# A minibinder for a plastocyanin-like domain, one trial at a time

The starting design is a 74-residue minibinder that lies against the strands and loops of a plastocyanin-like domain-containing protein from Sistotremastrum. All structures and binding outcomes here are computed and have not been tested experimentally.

Target: MPSLTTAYEVLLEVTNDTSDPITVEILREGIVWNSGPVILLRPHEGLTLILEAGSTYKYTFKNTNARVANVKVRSWRDLNLGVMDVFPSTMPSRMPGIGAVTVQPVEGVTINYIHRDVRSCPPS

Starting binder: GPRITARPADGGVYFARRPNLSAATLREIARRARELPAELRRDLPYTELIFDVDGRRYDVIVEGDSVAIFASPQ

Co-folded model of the target and the binder:
């Protein structure tokens, strides 16, 4: 009985189709506490991710309004993801609860928004 | 085909531009990035590389079997 893992690649094109810069953090493993590479995407900039089809990948997107989106990707076909899909212009500036909102803007992409109190810094 | 070479990157914060490359070239970069010798990898969960494709610089980050490719602003 063959137990075959068919390994082929899919392309995930990420494009900042908004007018605001965002950052992408690329860490697949969740056991590392140090920060990984931080990639700044200014408007109209982008990157291409070459992924194994059917595998799960996680990325963290952050915008200028301190919004954090955990983007989970699992796909068997090429994808295009715009920053507008991650941070739509109609999105409320404050989300209820931690991890309360999960959306699937395109097939193969699931987004969990992390809500945190911004700016609880002491006076300096 | 395009002339493709690679070297380890210096690290730091990346400023990405969309890589204006064909899908075939992007897949070839990813294949080469995954196959680079172990001495180019650090004791980190990711490897940072610079690829030259026909005289243009592309930054490449390998994490597991995921390869991120973006053009440098140079």
């Amino acid at each position: 009985m063959p137990s075959l893992t068919t390994a082929y690649e899919v392309l995930l094109e990420v494009t900042n189709d908004t007018s605001d810069p965002i950052t992408v953090e690329i860490l697949r493993e969740g056991i590392v506490w140090n920060s990984g590479p931080v990639i700044l995407l200014r408007p109209h900039e982008g990157l291409t991710l070459i992924l194994e089809a059917g595998s799960t990948y996680k990325y963290t997107f952050k915008n200028t309004n301190a919004r954090v989106a955990n983007v989970k990707v699992r796909s068997w076909r090429d994808l295009n993801l715009g920053v507008m899909d991650v941070f739509p212009s109609t999105m409320p500036s404050r989300m209820p609860g931690i991890g309360a909102v999960t959306v699937q803007p395109v097939e193969g992409v699931t987004i969990n928004y992390i809500h945190r109190d911004v700016r609880s810094c002491p006076p300096s | 085909g395009p002339r493709i070479t690679a070297r380890p990157a210096d690290g730091g914060v990346y400023f990405a531009r969309r890589p204006n490359l064909s899908a075939a070239t992007l897949r070839e970069i990813a294949r080469r990035a995954r196959e680079l010798p172990a001495e180019l990898r650090r004791d980190l969960p990711y490897t940072e590389l610079i690829f030259d494709v026909d005289g243009r610089r592309y930054d490449v980050i390998v994490e597991g079997d995921s390869v991120a490719i973006f053009a440098s602003p140079q």

The binder pairs with the target through backbone hydrogen bonds. In its second strand, Y14 and A16 pair with target V38 and L40; in its fifth, V67 and I69 pair with target I50 and T48. Its first helix supplies R27 and R34, which form salt bridges with target D78 and E9, respectively.

Each trial modifies the incumbent, the best design so far. Replacements are always in the binder.

## Trial 1: R18→M/E63→A

In silico, affinity improves greatly over the starting design. Loop residue 18 trades a backbone hydrogen bond with target G46 for one with E45, and methionine adds packing against T15. In the fourth strand, A63 still touches target R28 but gives up glutamate's hydrogen bond to its backbone, which binder L44 and P45 now engage. Neither replacement can be credited alone, and both are carried forward.

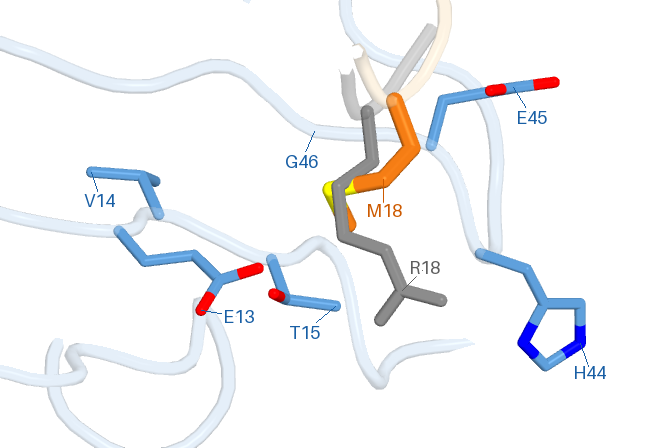
R18→M near target T15, E45 and G46, with the old side chain gray, the new one orange and target residues blue. Each close-up shows one of several predicted models, with close polar atoms joined by dashes; only those that persist from model to model count as bonds in the text.

## Trial 2: Y46→F

The predicted result is parity with the incumbent. Without its hydroxyl, this third-strand ring keeps target G36 and P37 and also reaches I26 and R28. Binder L26 and V67 lose packing, perhaps offsetting the gain. Tyrosine stays.

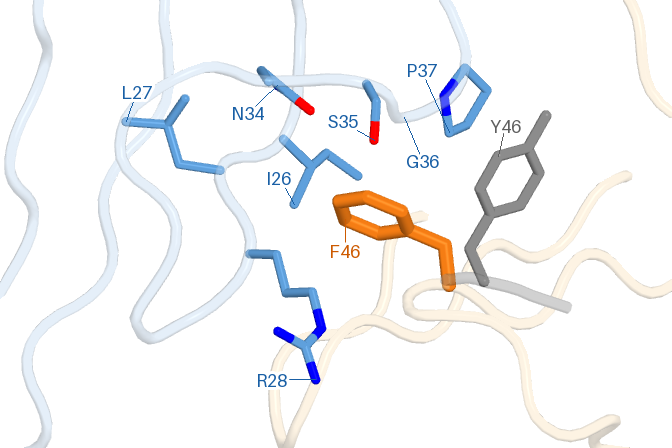
Y46→F beside target I26, R28, G36 and P37.

## Trial 3: A68→Y

A68→Y is expected to weaken binding greatly. This fifth-strand alanine only grazes target I26, I39 and L47 through L49, and the variant cannot be placed reliably. The space probably cannot hold a ring.

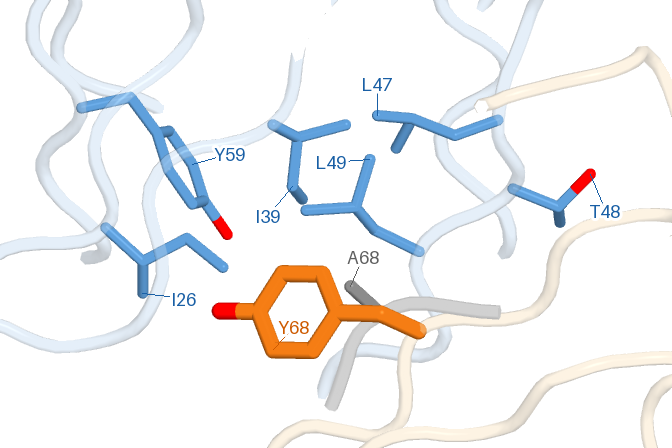
A68→Y among target I26, I39, L47 and L49.

## Trial 4: R17→S

Modelled binding holds steady. Arginine in the second strand rests against target E45, whereas serine hardly reaches it, so that contact seems to contribute little. Arginine stays.

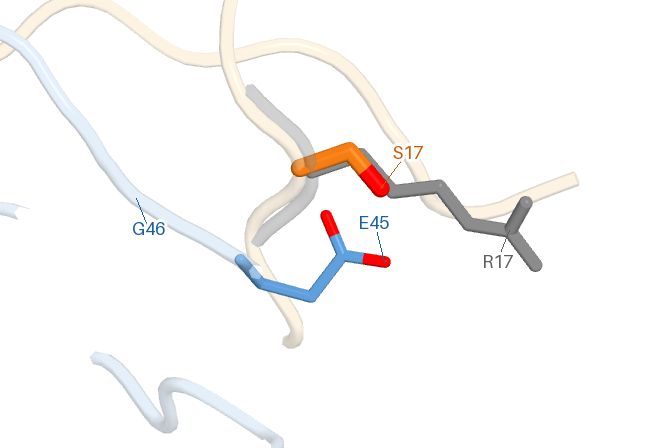
R17→S near target E45 and G46.

## Trial 5: V67→M

Relative to the incumbent, V67→M gives a better predicted binder. Both residues pair with the backbone of target I50 and lean on its side chain, so the contacts do not explain the gain. Flexible methionine may simply fit more closely. It is carried forward.

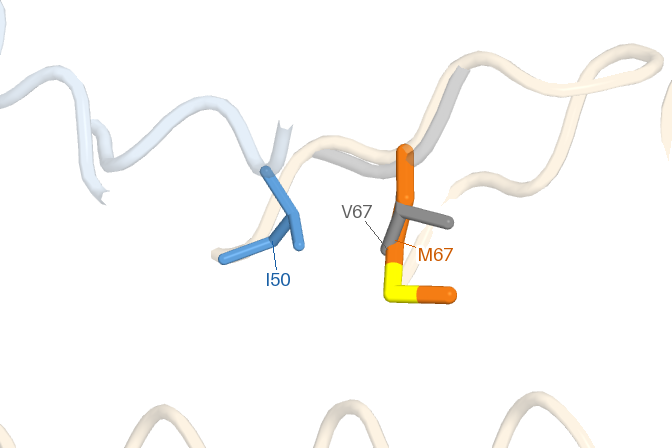
V67→M against target I50.

## Trial 6: F15→Y/F70→I

The computed consequence is greatly weakened binding. Second-strand residue 15 keeps target L40 but loses R42, while fifth-strand residue 70 keeps L47 but loses I39. Either the added hydroxyl or the smaller side chain could be responsible.

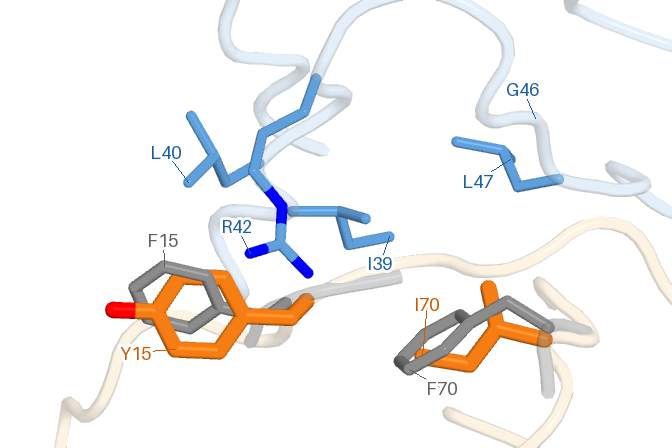
F15→Y and F70→I near target I39, L40, R42 and L47.

## Trial 7: A68→Q/I69→V

In silico, affinity declines sharply, and no reliable pose emerges. Glutamine brings a longer, polar group to a largely hydrophobic spot, and valine shortens the side chain that meets target I50. Crowding at 68 would fit trial 3, but the effects are not separated.

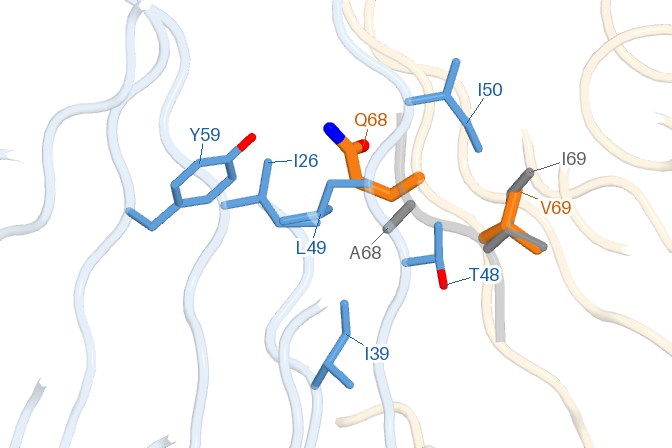
A68→Q and I69→V near target I26, I39, T48 and I50.

## Trial 8: Y14→R

The predicted result is a loss relative to the incumbent. Tyrosine lies against target P37 and I39 while its backbone pairs with V38 and L40. Arginine retains only glancing contact, suggesting that the ring helps hold the strand in place.

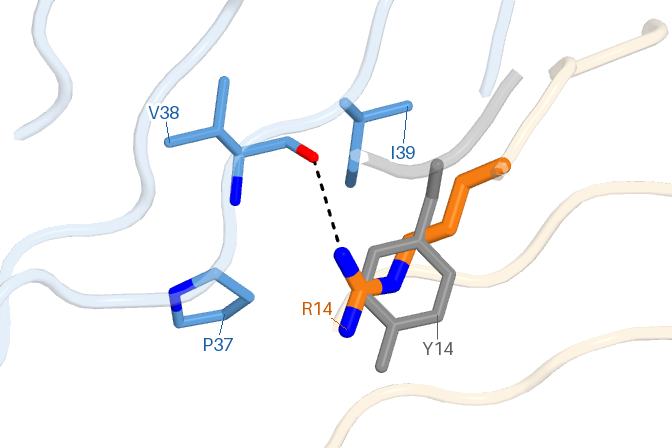
Y14→R beside target P37, V38 and I39.

## Trial 9: I61→R

I61→R is expected to weaken binding severely. This fourth-strand isoleucine rests on target P37, and with arginine the model finds no dependable arrangement. A long, charged side chain probably suits this nonpolar contact poorly.

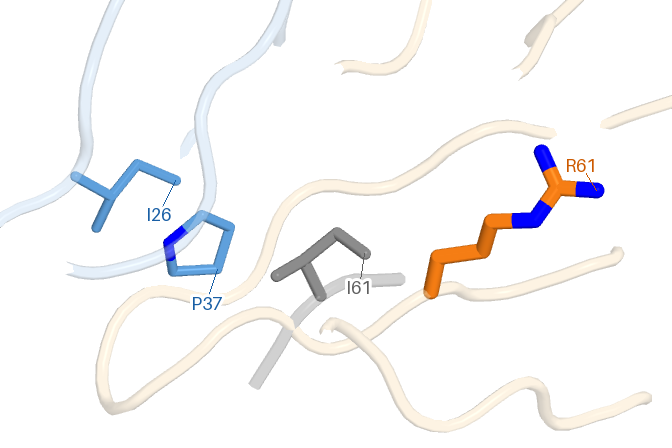
I61→R near target I26 and P37.

## Trial 10: L26→F/M67→F

Modelled binding drops steeply, leaving the pose uncertain. In the incumbent, helix residue L26 contacts target L11 and T48, and M67 contacts I50. Rigid rings may overfill this region, though either one could be the cause.

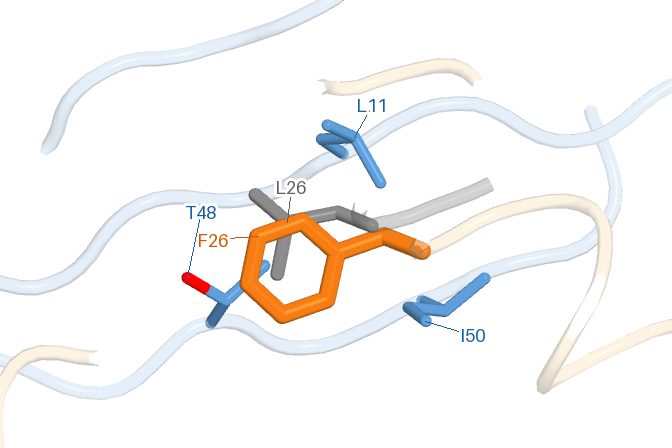
L26→F near target L11, T48 and I50.

## Trial 11: Y46→F

This time Y46→F gives a better predicted binder than the incumbent. The ring again adds target I26 and R28 to G36 and P37. Binder G11 also pairs with target S35, P45 meets I31 and I61 meets I26, although V13, Y14 and A63 lose some packing.

The only sequence difference from trial 2 is M67, so the benefit may depend on context or reflect variation between predictions. F46 is carried forward.

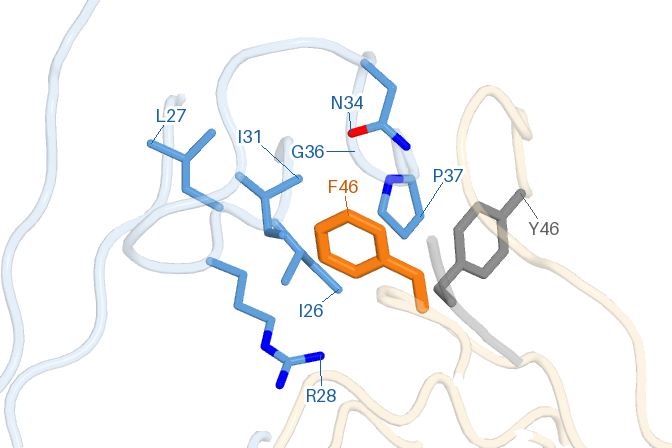
Y46→F among target I26, R28, I31, G36 and P37.

## Trial 12: S66→W

The computed consequence is weakened binding. Serine in the fifth strand touches target Y57; tryptophan also reaches I26, L49, L51 and Y59, while binder I61 loses I26. The broader contact brings no benefit, possibly because the bulky ring disturbs its neighbors.

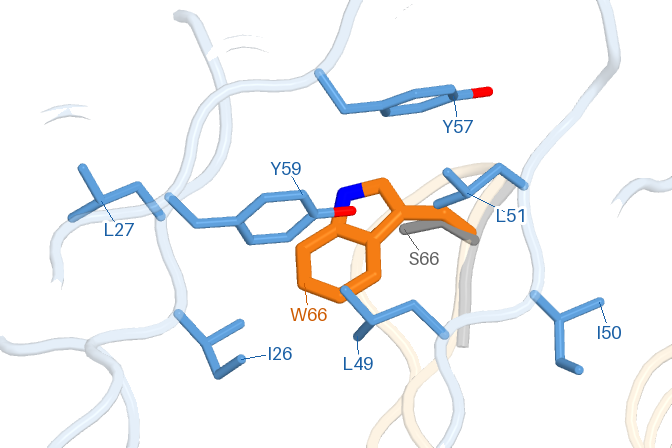
S66→W among target I26, L49, L51, Y57 and Y59.

## Trial 13: Y14→T/L26→A

In silico, affinity falls far below the incumbent's. T14 keeps no consistent contact, and residue 26 exchanges target T48 for L11. The binder shifts, and its G11 and G12 lose backbone pairing with target S35 and V38. This fits an anchoring role for Y14, but the shortened leucine may contribute too.

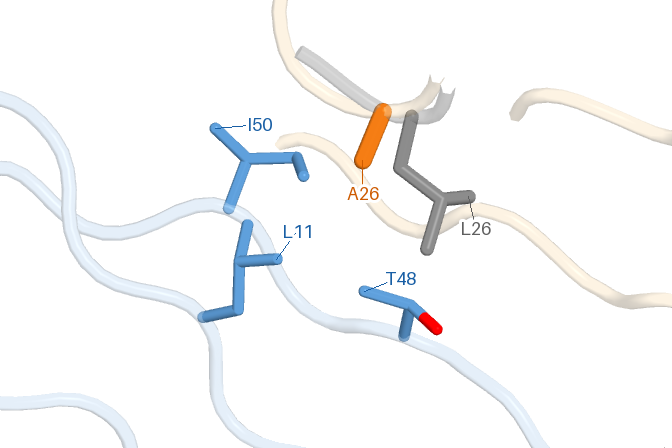
L26→A near target L11, T48 and I50.

## Trial 14: G64→E

The predicted result is a loss. The loop glycine only brushes target R28, whereas glutamate forms a salt bridge with it. However, binder F15 loses target R42, R17 loses E45, and M18 loses its hydrogen bond to E45. The new charge pair may cost a good fit elsewhere.

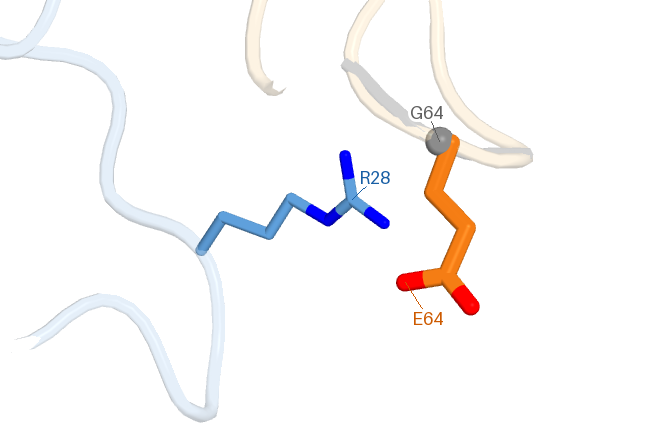
G64→E beside target R28.

## Trial 15: R27→D/F70→M

This pair is expected to weaken binding greatly. R27 bridges to target D78, hydrogen-bonds to the E9 backbone and lies against L11. Aspartate does none of this and may be repelled by those acidic residues. M70 keeps target I39 but loses L47, so both replacements are suspects.

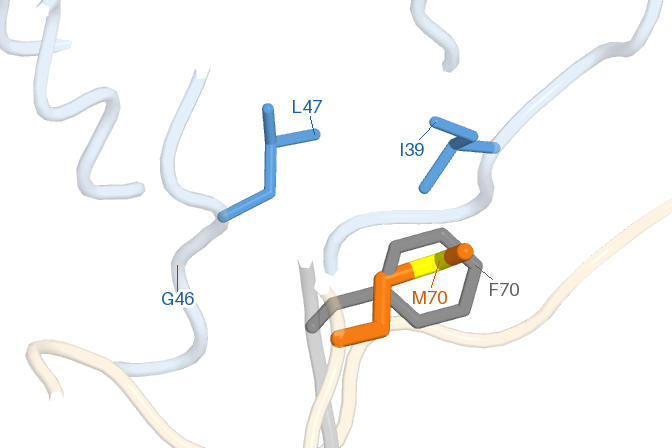
F70→M near target I39, G46 and L47.

## Trial 16: R27→Y

Modelled binding drops sharply. Tyrosine preserves contact with target L11 but loses the D78 salt bridge and the E9 hydrogen bond, and binder F15 and R17 also lose contacts. This single replacement suggests that position 27 needs arginine's charged tip as well as its nonpolar stem.

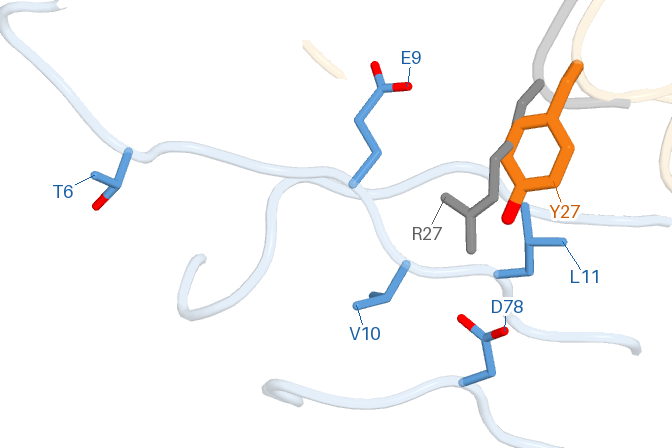
R27→Y near target E9, L11 and D78.

## Trial 17: I69→S

I69→S gives a far poorer predicted binder, with no trustworthy pose. Isoleucine pairs with the backbone of target T48 and presses against I50. Serine could offer the same backbone bonds, so the missing hydrophobic bulk is the likelier explanation.

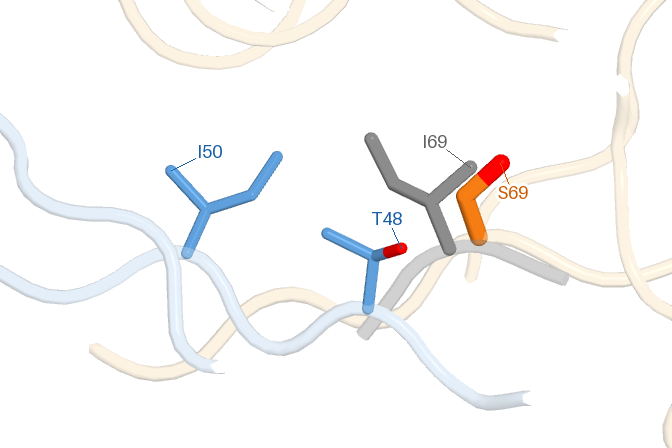
I69→S beside target T48 and I50.

## Trial 18: D65→F

The computed consequence is greatly weakened binding, without a well-defined pose. The loop aspartate sits close to the like charge of target E52, but it also touches and hydrogen-bonds to Y57. Losing that bond, or adding bulk to the loop, may outweigh any relief from repulsion.

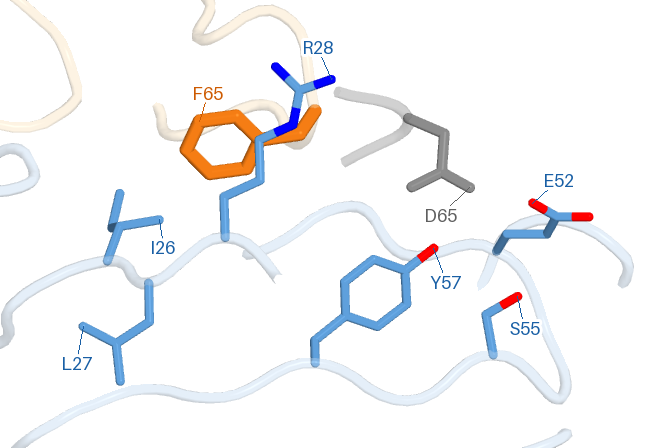
D65→F, laid onto the earlier design's pose, near target E52, S55 and Y57.

## The final design

The best design carries R18→M/Y46→F/E63→A/V67→M. It is predicted to bind far better than the start, with a confidently modelled interface.

Final binder: GPRITARPADGGVYFARMPNLSAATLREIARRARELPAELRRDLPFTELIFDVDGRRYDVIVAGDSMAIFASPQ

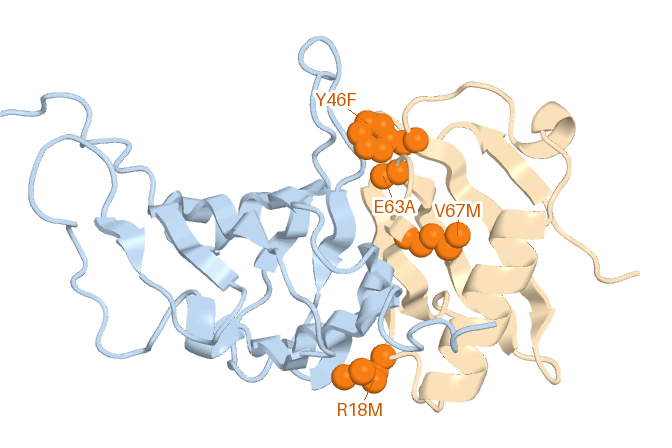
The final complex, with the target pale blue, the binder pale orange and side chains that differ from the start as orange spheres.

## What this target wants from a binder

The predictions favor backbone pairing along target S35 to L40 and T48 to I50, supported by well-fitted hydrophobic side chains. On the binder, that means aromatic Y14 and F46 and aliphatic I61 around target P37, with M67 and I69 against target I50. Binder F15, L26 and F70 are reasonable to keep, and M18 with A63 is favored, although all were changed only in pairs.

Among polar contacts, the predictions favor binder R27 facing target E9 and D78, and D65 beside target Y57. Position 17 tolerates serine.

They argue for keeping positions 64, 66 and 68 small, and against arginine at 14 or 61, serine at 69, or an aromatic ring at 27 or 65. Extra packing or a new salt bridge does not ensure better predicted binding, so check what the rest of the interface gives up.